Designing an antibody Fv against bacterial ribonuclease P protein

The target is the protein component of bacterial ribonuclease P: MLAKKFRLTGGKDFKNVEVNGKTFQSANFGIAYLDKKDVGPPRFAFVVSTKISKEAVDRNTIKRHISETVRLMVNEVKEGYDVVFLAKPSIMRCPADEIAREVRIAVRASGITK

The starting Fv, numbered sequentially along each chain, is: VH: DVQLQESGPSLVKPSQTLSLTCSVTGDEDIGEEVSWIRKFPGNRLEYMGYVFLYFPRQYNPSLKSRISITRDTSKNQYYLDLNSVTTEDTATYYCANALFEYWGQGTLVTVSA VL: DIVLTQSPATLSVTPGNSVSLSCRASQSVSEFLHWYQQKSHESPRLLIKFVDLLVSGIPSRFSGSGSGTDFTLSINSVETEDFGMYFCQQMMNNEYTFGGGTKLEIK

Structure prediction before any mutation:
């Protein structure tokens, strides 16, 4: 589980990423990110809507797969970034190890790493 | 069961705006993103840009001054506008999802006086 | 700007033989490289994602390998249905680029 300092939790901060951020598209999720241009730790949110699955256990399992991969690579991410992962319906058919690999590749390819 | 289909004119005059529609059919949501790709004579593929949810559009820098990609979620339709076309814009135009797993059948657009 | 160079431009093969198609990137694309097939009068079809992950429904005679800048698509025992164009594609830094393609044709 990500430490509290790496969690993006404010509604205003979410909205700021939506309005001012950039996106990076992968197969099973998109990443939206915003450089706040500060020296704070990177912060992450993981969005899995009911459109993906109506079962809360499924949504929480997906969130954990993404967030655990991010936790293991958080020190690679630049300071000052707010980052939102948005799952796509195809993620329900994706094995956990493929999700983890895709997260690592996408984070590095999006340009948000040191 | 998801299908994408391009529609629009097959012939456009130079200096006009090329406007295409991508219609998505089926019961499944493709993640609310659509990309546009074109294939030139001679088999060169060029990525044009995409729309994803409500986020700012992302365009190929070479097209940024001329391109607009929009969507109408109530119709499940996605739109491409390419302004000020020249004969160099003659190509087959495709819409596709991210990673291009699902492609439309493509539509040939010829730019000619 | 990342350039993908595919070689050879054309590859003639007798069905039953195996082939390898090359994709070289001008700078590292990590593992964010994909392979597509396009037959005449058809739309492109995704074969392999992330270098080596075979897409569901694609025959196991297709495989991918490589890392960084050098990538290979291999077809073990080519079948007549495999003839067509093959493209590699990358998306580092939100810039999607395709290779120029390799035409696989009957010898």

All structures and effects on binding here are computed predictions, not measurements.

The first variant is heavy-chain Glu28Asp + light-chain Asn93Gln. Glu28 has no stable target contact, while Asn93 makes a backbone-to-backbone hydrogen bond with target Ala109. Predicted affinity is far lower than for the starting design. No reliable binding pose emerges, so contacts cannot tell us which of these conservative substitutions matters.

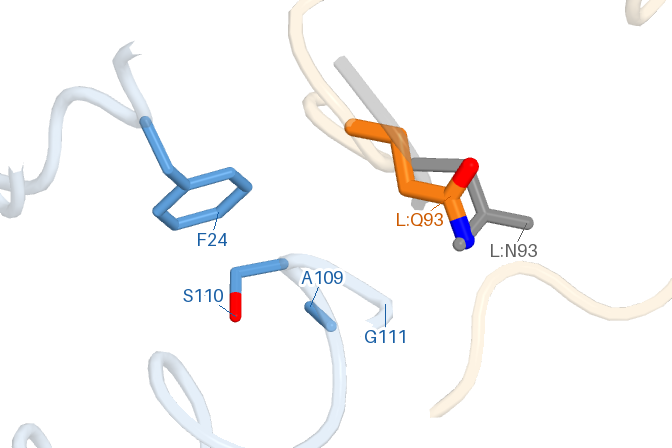
Light-chain Asn93Gln near target Ala109 and Gly111, with the old side chain gray, the new one orange and target residues blue. These views use one predicted model apiece and draw its polar contacts as dashes; the text follows the consensus of the predictions, so the two can differ.

Heavy-chain Pro56Val + light-chain Tyr96Phe changes two peripheral residues: Pro56 brushes target Glu18, Val19 and Gly21, and Tyr96 grazes target Gln25. The modelled interface deteriorates sharply, and the Fv cannot be placed confidently. The proline may help shape its loop, but the two effects are not separated.

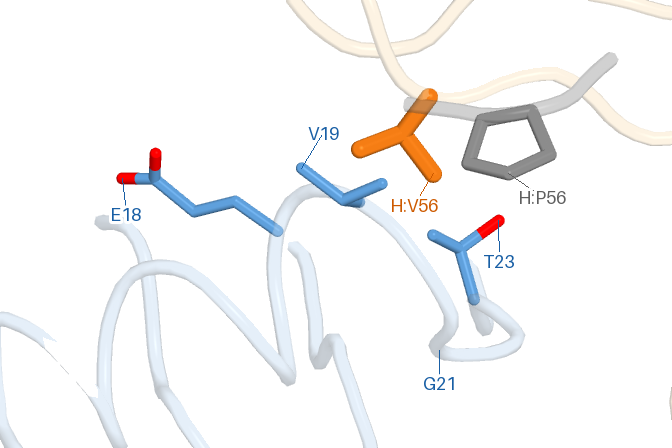
Heavy-chain Pro56Val beside target Glu18, Val19 and Gly21.

Next comes heavy-chain Phe52Trp + light-chain Met91Gln. Phe52, in CDR-H2, lies against target Thr23, Gln25, Gly30 and Leu86, and Met91, in CDR-L3, against target Phe24. The pair is expected to enhance affinity greatly and becomes the current lead. Trp52 keeps the old contacts and reaches target Ile31, while Gln91 stays on Phe24 and hydrogen-bonds to the target Gln25 backbone. The larger ring probably covers the strands more fully and the amide satisfies an exposed backbone group, though neither can be credited alone.

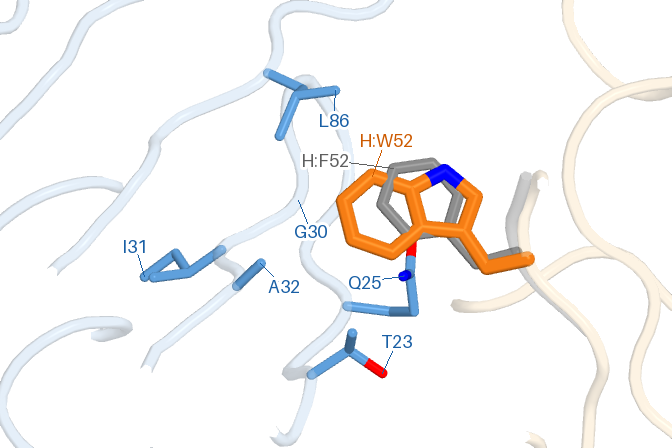
Heavy-chain Phe52Trp among target Thr23, Gln25, Ile31 and Leu86.

In light-chain Glu31Met + Asn93Phe, the old glutamate forms a salt bridge with target Arg101 and touches Ile105, and the asparagine bonds to the target backbone at Ala109 and Gly111. Predicted affinity is lower than for the current lead. Met31 keeps only Ile105, while Phe93 retains the Ala109 bond but merely rests against Gly111. Trading polar interactions for packing is the likely cost.

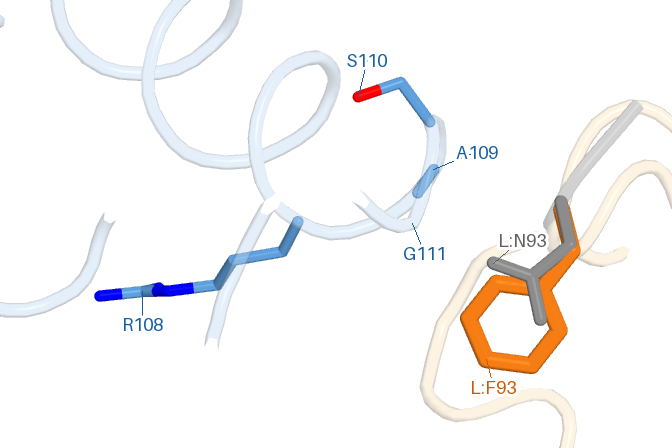
Light-chain Asn93Phe alongside target Arg108 through Gly111.

Heavy-chain Glu101Gln neutralizes a CDR-H3 residue that just reaches target Ala27. Predicted affinity is essentially unchanged, and the substitution is not kept. Gln101 finds no lasting partner, suggesting that this position contributes little.

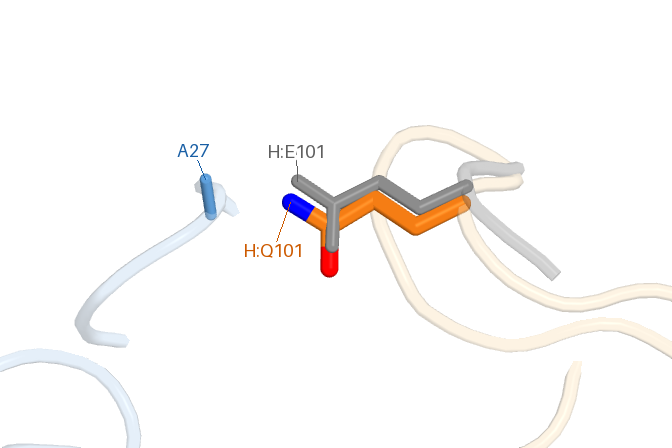
Heavy-chain Glu101Gln near target Ala27.

Heavy-chain Tyr50Gly removes a side chain that lies on target Gln25 and hydrogen-bonds to target Thr23, including its backbone. This is predicted to impair binding severely, leaving no dependable pose. Glycine offers neither ring nor hydroxyl, so the Fv presumably loses an anchor on this strand.

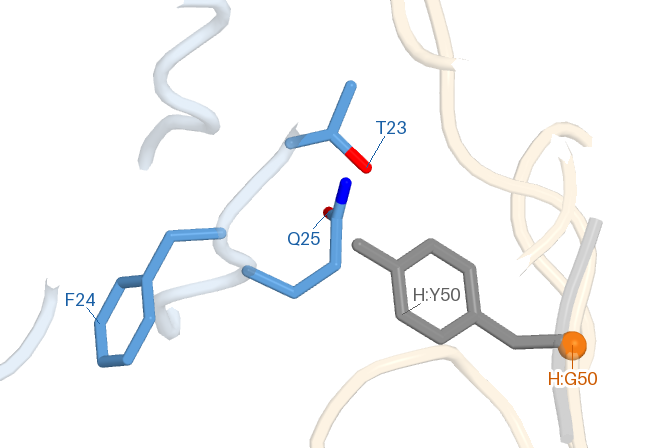
Heavy-chain Tyr50Gly, superposed on the earlier design's pose, with target Thr23, Phe24 and Gln25.

Heavy-chain Glu33Asn + Tyr50Lys replaces the same tyrosine along with the CDR-H1 glutamate that pairs with target Lys88. Predicted affinity is much lower, and the binding geometry is uncertain. Removing an acid and adding a base near a target lysine could be unfavorable, on top of losing the tyrosine's bonds.

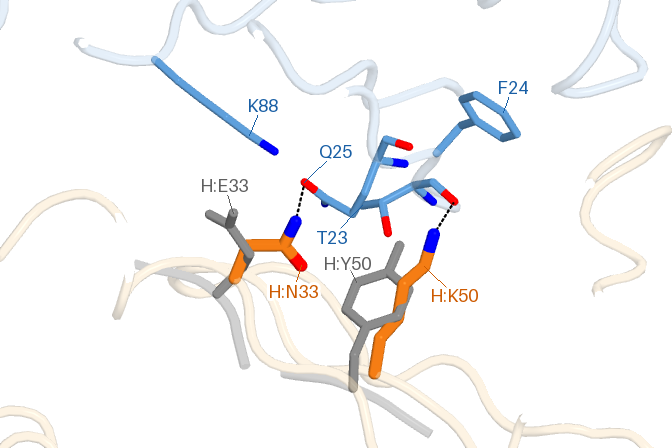
Heavy-chain Glu33Asn + Tyr50Lys with target Thr23, Gln25 and Lys88.

Heavy-chain Phe55Asn puts a small amide where a ring covers target Glu18, Thr23, Ala32 and Leu86. Expected affinity stays about level, and the current lead stands. Asn55 only skims target Val19, and the pose shifts: heavy-chain Glu33 leaves target Lys88 to hydrogen-bond with Thr23 and Gln25, while heavy-chain Trp52 picks up target Glu18. These contacts may compensate for the missing ring.

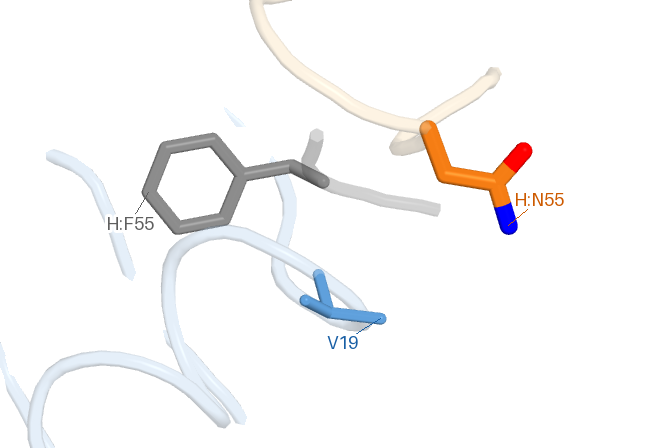
Heavy-chain Phe55Asn near target Val19, with the old binder superposed on the new pose.

Heavy-chain Gly31Phe + Glu33Asp alters CDR-H1, where Gly31 has no regular partner and Glu33 pairs with target Lys88. The variant is predicted to improve binding, and both substitutions carry forward. Asp33 keeps the salt bridge, Phe31 makes no consistent contact, and heavy-chain Gln58 loses a hydrogen bond to target Thr23. The contacts do not explain the gain; a shorter acid or a less flexible loop might.

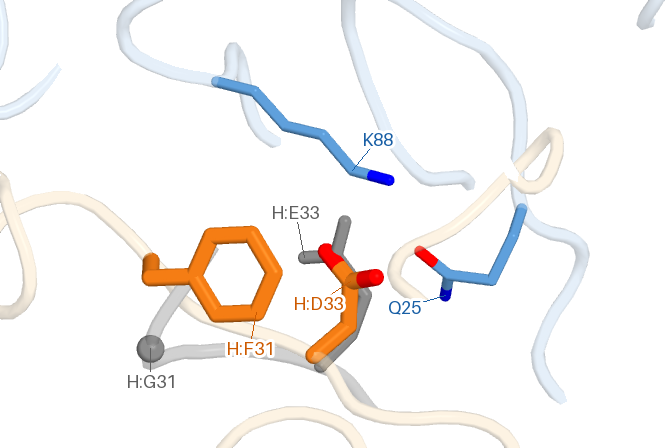
Heavy-chain Gly31Phe + Glu33Asp with target Gln25 and Lys88.

Heavy-chain Phe55Gln + Leu99Ile replaces the ring over target Ala32 and Leu86, and a CDR-H3 leucine against target Ser26 and Ala27. The modelled interface deteriorates markedly. Gln55 scarcely reaches target Glu18 and Ile99 retains only Ala27, although heavy-chain Arg57 gains bonds to the target backbone. Since Asn55 is tolerated in an earlier lead, ring loss alone is an incomplete explanation, and isoleucine's different branching may contribute.

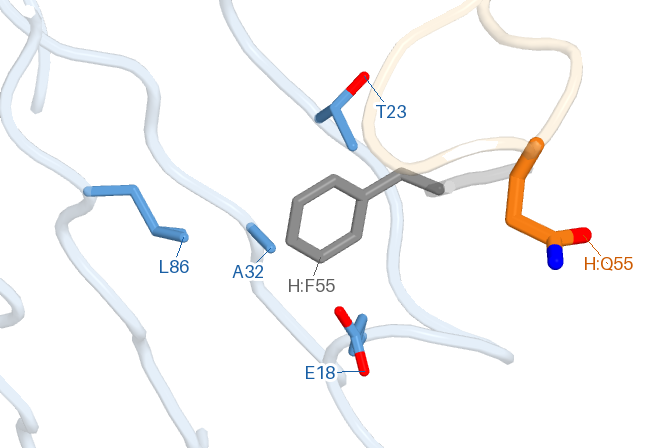
Heavy-chain Phe55Gln with target Glu18, Thr23, Ala32 and Leu86.

Light-chain Asn94Tyr enlarges a CDR-L3 residue that sits against target Phe24 and hydrogen-bonds to target Tyr33 and the Thr23 backbone. It is expected to reduce affinity substantially. Tyr94 makes only glancing contact with these residues, and light-chain Glu31 and Phe32 lose packing too. The ring is probably too bulky for a site suited to a compact polar group.

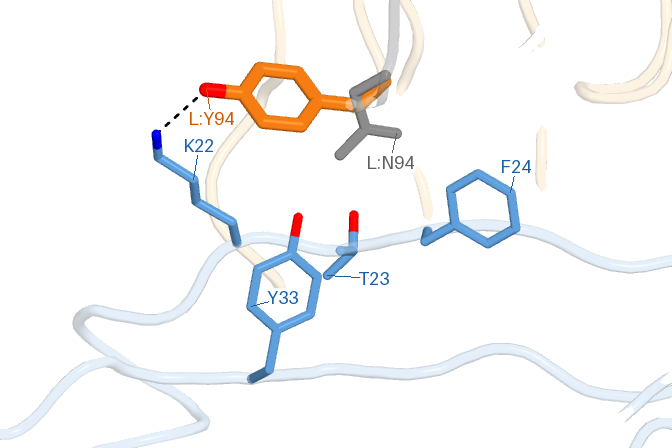
Light-chain Asn94Tyr beside target Thr23, Phe24 and Tyr33.

Light-chain Phe32Ile changes a CDR-L1 ring that touches target Phe24 and Ser26 and the target helix at Ile105, Ala106 and Ala109. Predicted affinity is higher, making this the current lead. Ile32 keeps just Phe24, Ile105 and Ala109, while heavy-chain Glu32 gains a salt bridge to target Lys51. Despite touching less, the smaller hydrophobe may let the whole Fv seat better.

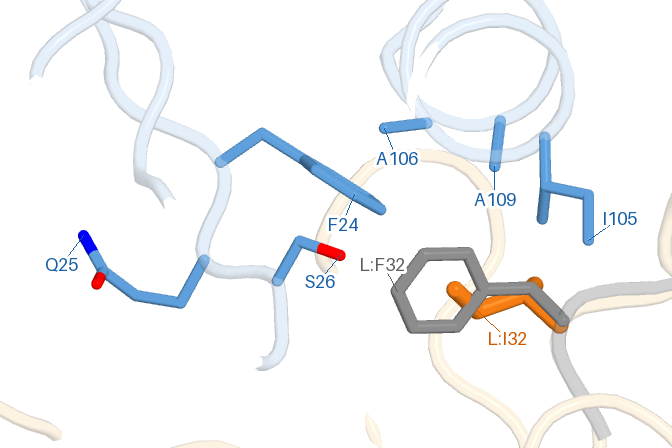
Light-chain Phe32Ile among target Phe24, Ile105 and Ala109.

Light-chain Leu53Met lengthens a CDR-L2 residue on the fringe of target Glu98 and Arg101. Predicted binding hardly changes, so leucine stays. Met53 packs against both, but the salt bridge from heavy-chain Glu32 to target Lys51 disappears, perhaps offsetting the gain.

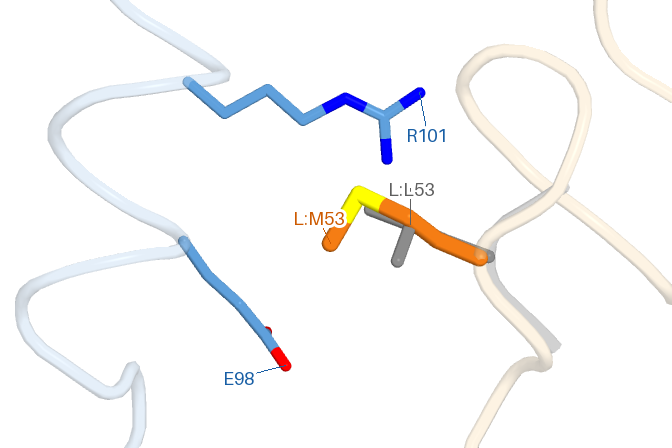
Light-chain Leu53Met next to target Glu98 and Arg101.

Heavy-chain Tyr50Lys + light-chain Asn94Ser changes two hydrogen-bonding partners of target Thr23, which also touch target Gln25 and Phe24, respectively. The combination is predicted to impair binding. Lys50 still meets Gln25 but makes no bonds to Thr23, while Ser94 keeps its backbone bond and gives up Phe24. Each replacement seems to do only part of the original job.

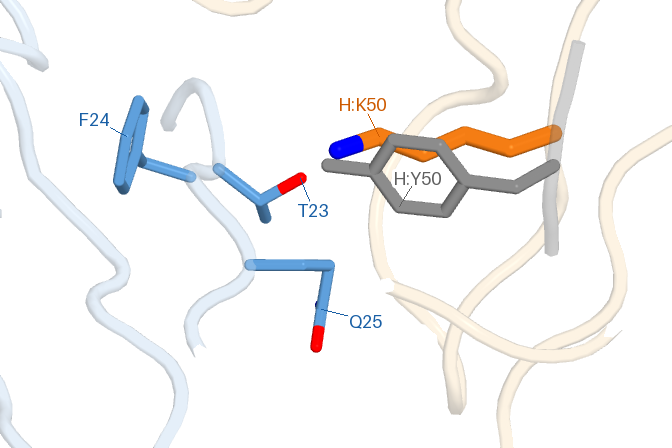
Heavy-chain Tyr50Lys with target Thr23, Phe24 and Gln25.

Heavy-chain Phe55Trp + light-chain Phe50Trp enlarges two rings. Phe55 covers the patch around target Ala32, while Phe50 contacts target Ala27, Glu102 and Ile105 and bonds through its backbone to Arg101. The modelled interface deteriorates. Trp55 adds target Val17, whereas Trp50 loses Ala27. One of the indoles may fit awkwardly, but the pair does not reveal which.

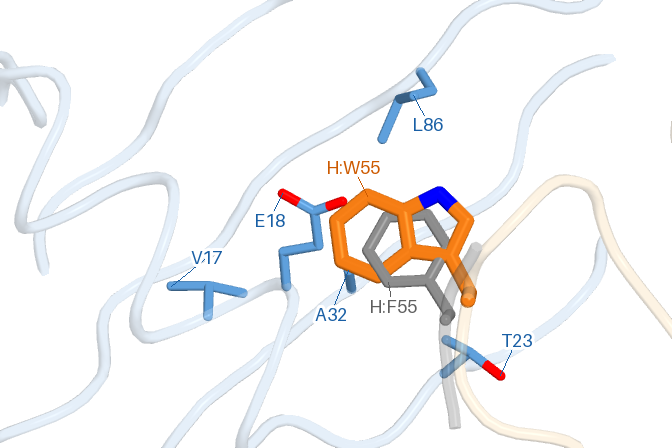
Heavy-chain Phe55Trp with target Val17, Glu18, Ala32 and Leu86.

Heavy-chain Phe55Tyr + light-chain Leu53Trp alters that same heavy-chain ring and the leucine lightly touching target Glu98 and Arg101. Predicted affinity is comparable, and neither substitution is adopted. Tyr55 loses target Leu86, while Trp53 lies against target Cys94 and Glu98. The effects may cancel, or both sites may simply be permissive.

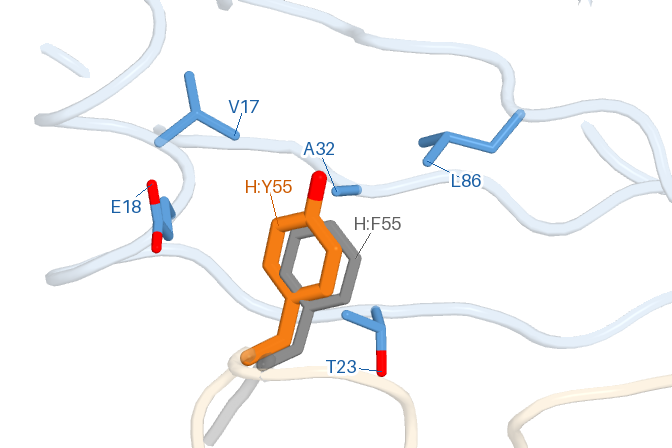
Heavy-chain Phe55Tyr with target Glu18, Thr23, Ala32 and Leu86.

Heavy-chain Asp29Phe replaces a CDR-H1 acid in marginal contact with target Pro89. Expected affinity is about the same, leaving the current lead in place. Phe29 has no settled contact. Its neighbors gain packing on target Ser49, Lys51 and Pro89, possibly balancing the loss of the Lys51 salt bridge and of heavy-chain Phe55's contact with target Leu86.

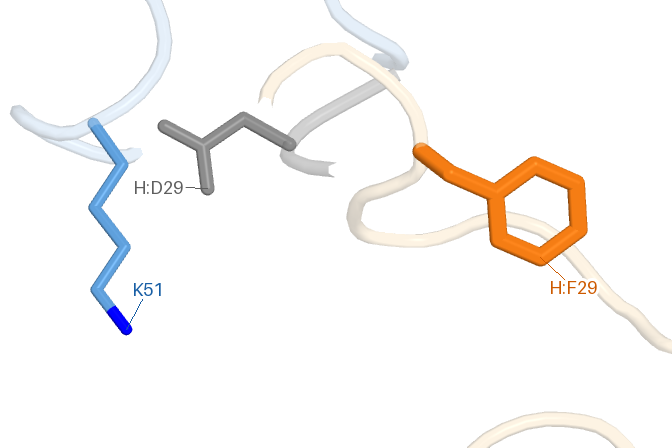
Heavy-chain Asp29Phe with target Lys51.

Heavy-chain Pro56Arg + light-chain Tyr96Arg replaces the proline skirting target Glu18, Val19 and Gly21 and the tyrosine grazing target Gln25. This is expected to reduce affinity. Arg56 hydrogen-bonds to the target backbone at Asn20 and Gly21, and Arg96 remains peripheral. However, heavy-chain Glu32, Trp52 and Ala98 lose target Lys51, Ile31 and Gln25, respectively, which plausibly outweighs the new bonds.

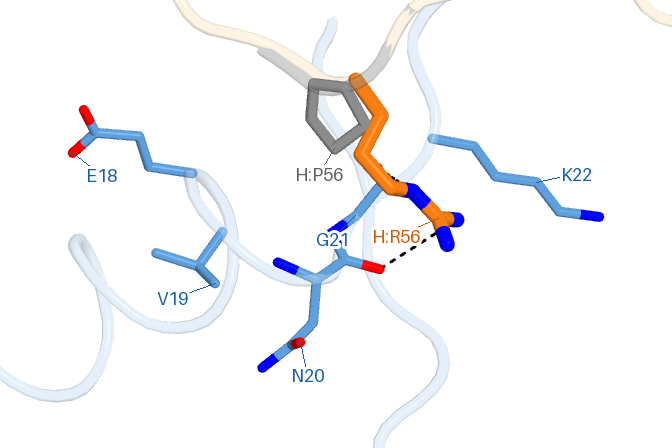
Heavy-chain Pro56Arg alongside target Glu18 through Lys22.

The best design carries heavy-chain Gly31Phe + Glu33Asp + Phe52Trp and light-chain Phe32Ile + Met91Gln, with a confidently modelled interface and far higher predicted affinity than the start: VH: DVQLQESGPSLVKPSQTLSLTCSVTGDEDIFEDVSWIRKFPGNRLEYMGYVWLYFPRQYNPSLKSRISITRDTSKNQYYLDLNSVTTEDTATYYCANALFEYWGQGTLVTVSA VL: DIVLTQSPATLSVTPGNSVSLSCRASQSVSEILHWYQQKSHESPRLLIKFVDLLVSGIPSRFSGSGSGTDFTLSINSVETEDFGMYFCQQQMNNEYTFGGGTKLEIK

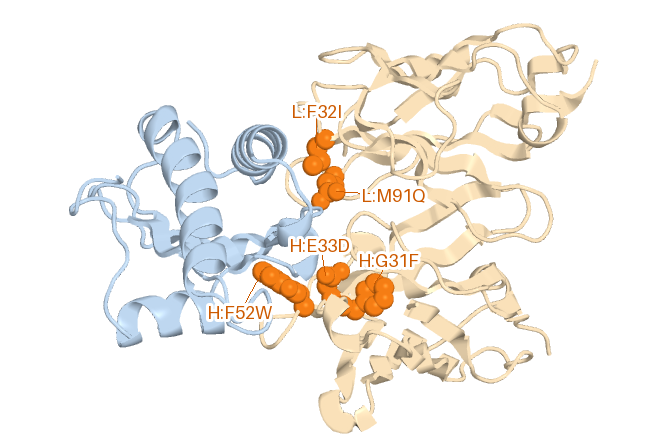
The final complex, with the target pale blue, the Fv pale orange and side chains that differ from the start as orange spheres.

The predictions favor a binder that grips the target's Thr23 to Gln25 strand with both hydrogen bonds and packing. That means heavy-chain Tyr50 and Trp52, together with light-chain amides at Gln91 and Asn94, although the benefit of Trp52 and Gln91 is seen only as a pair. Against the target helix at Ile105 and Ala109, they prefer a compact hydrophobe, light-chain Ile32, alongside light-chain Phe50. Acids meet the surrounding basic residues: heavy-chain Glu32 and Asp33 pair with target Lys51 and Lys88, and light-chain Glu31 and Asp52 with target Arg101.

The predictions argue against stripping heavy-chain Tyr50 or putting a bulky ring at light-chain position 94. Paired substitutions also suggest caution at heavy-chain Pro56 and Leu99 and light-chain Glu31, Asn93 and Tyr96. Changes at heavy-chain 29 and 101 or light-chain 53 offer little, and extra contact at the rim does not by itself raise predicted affinity.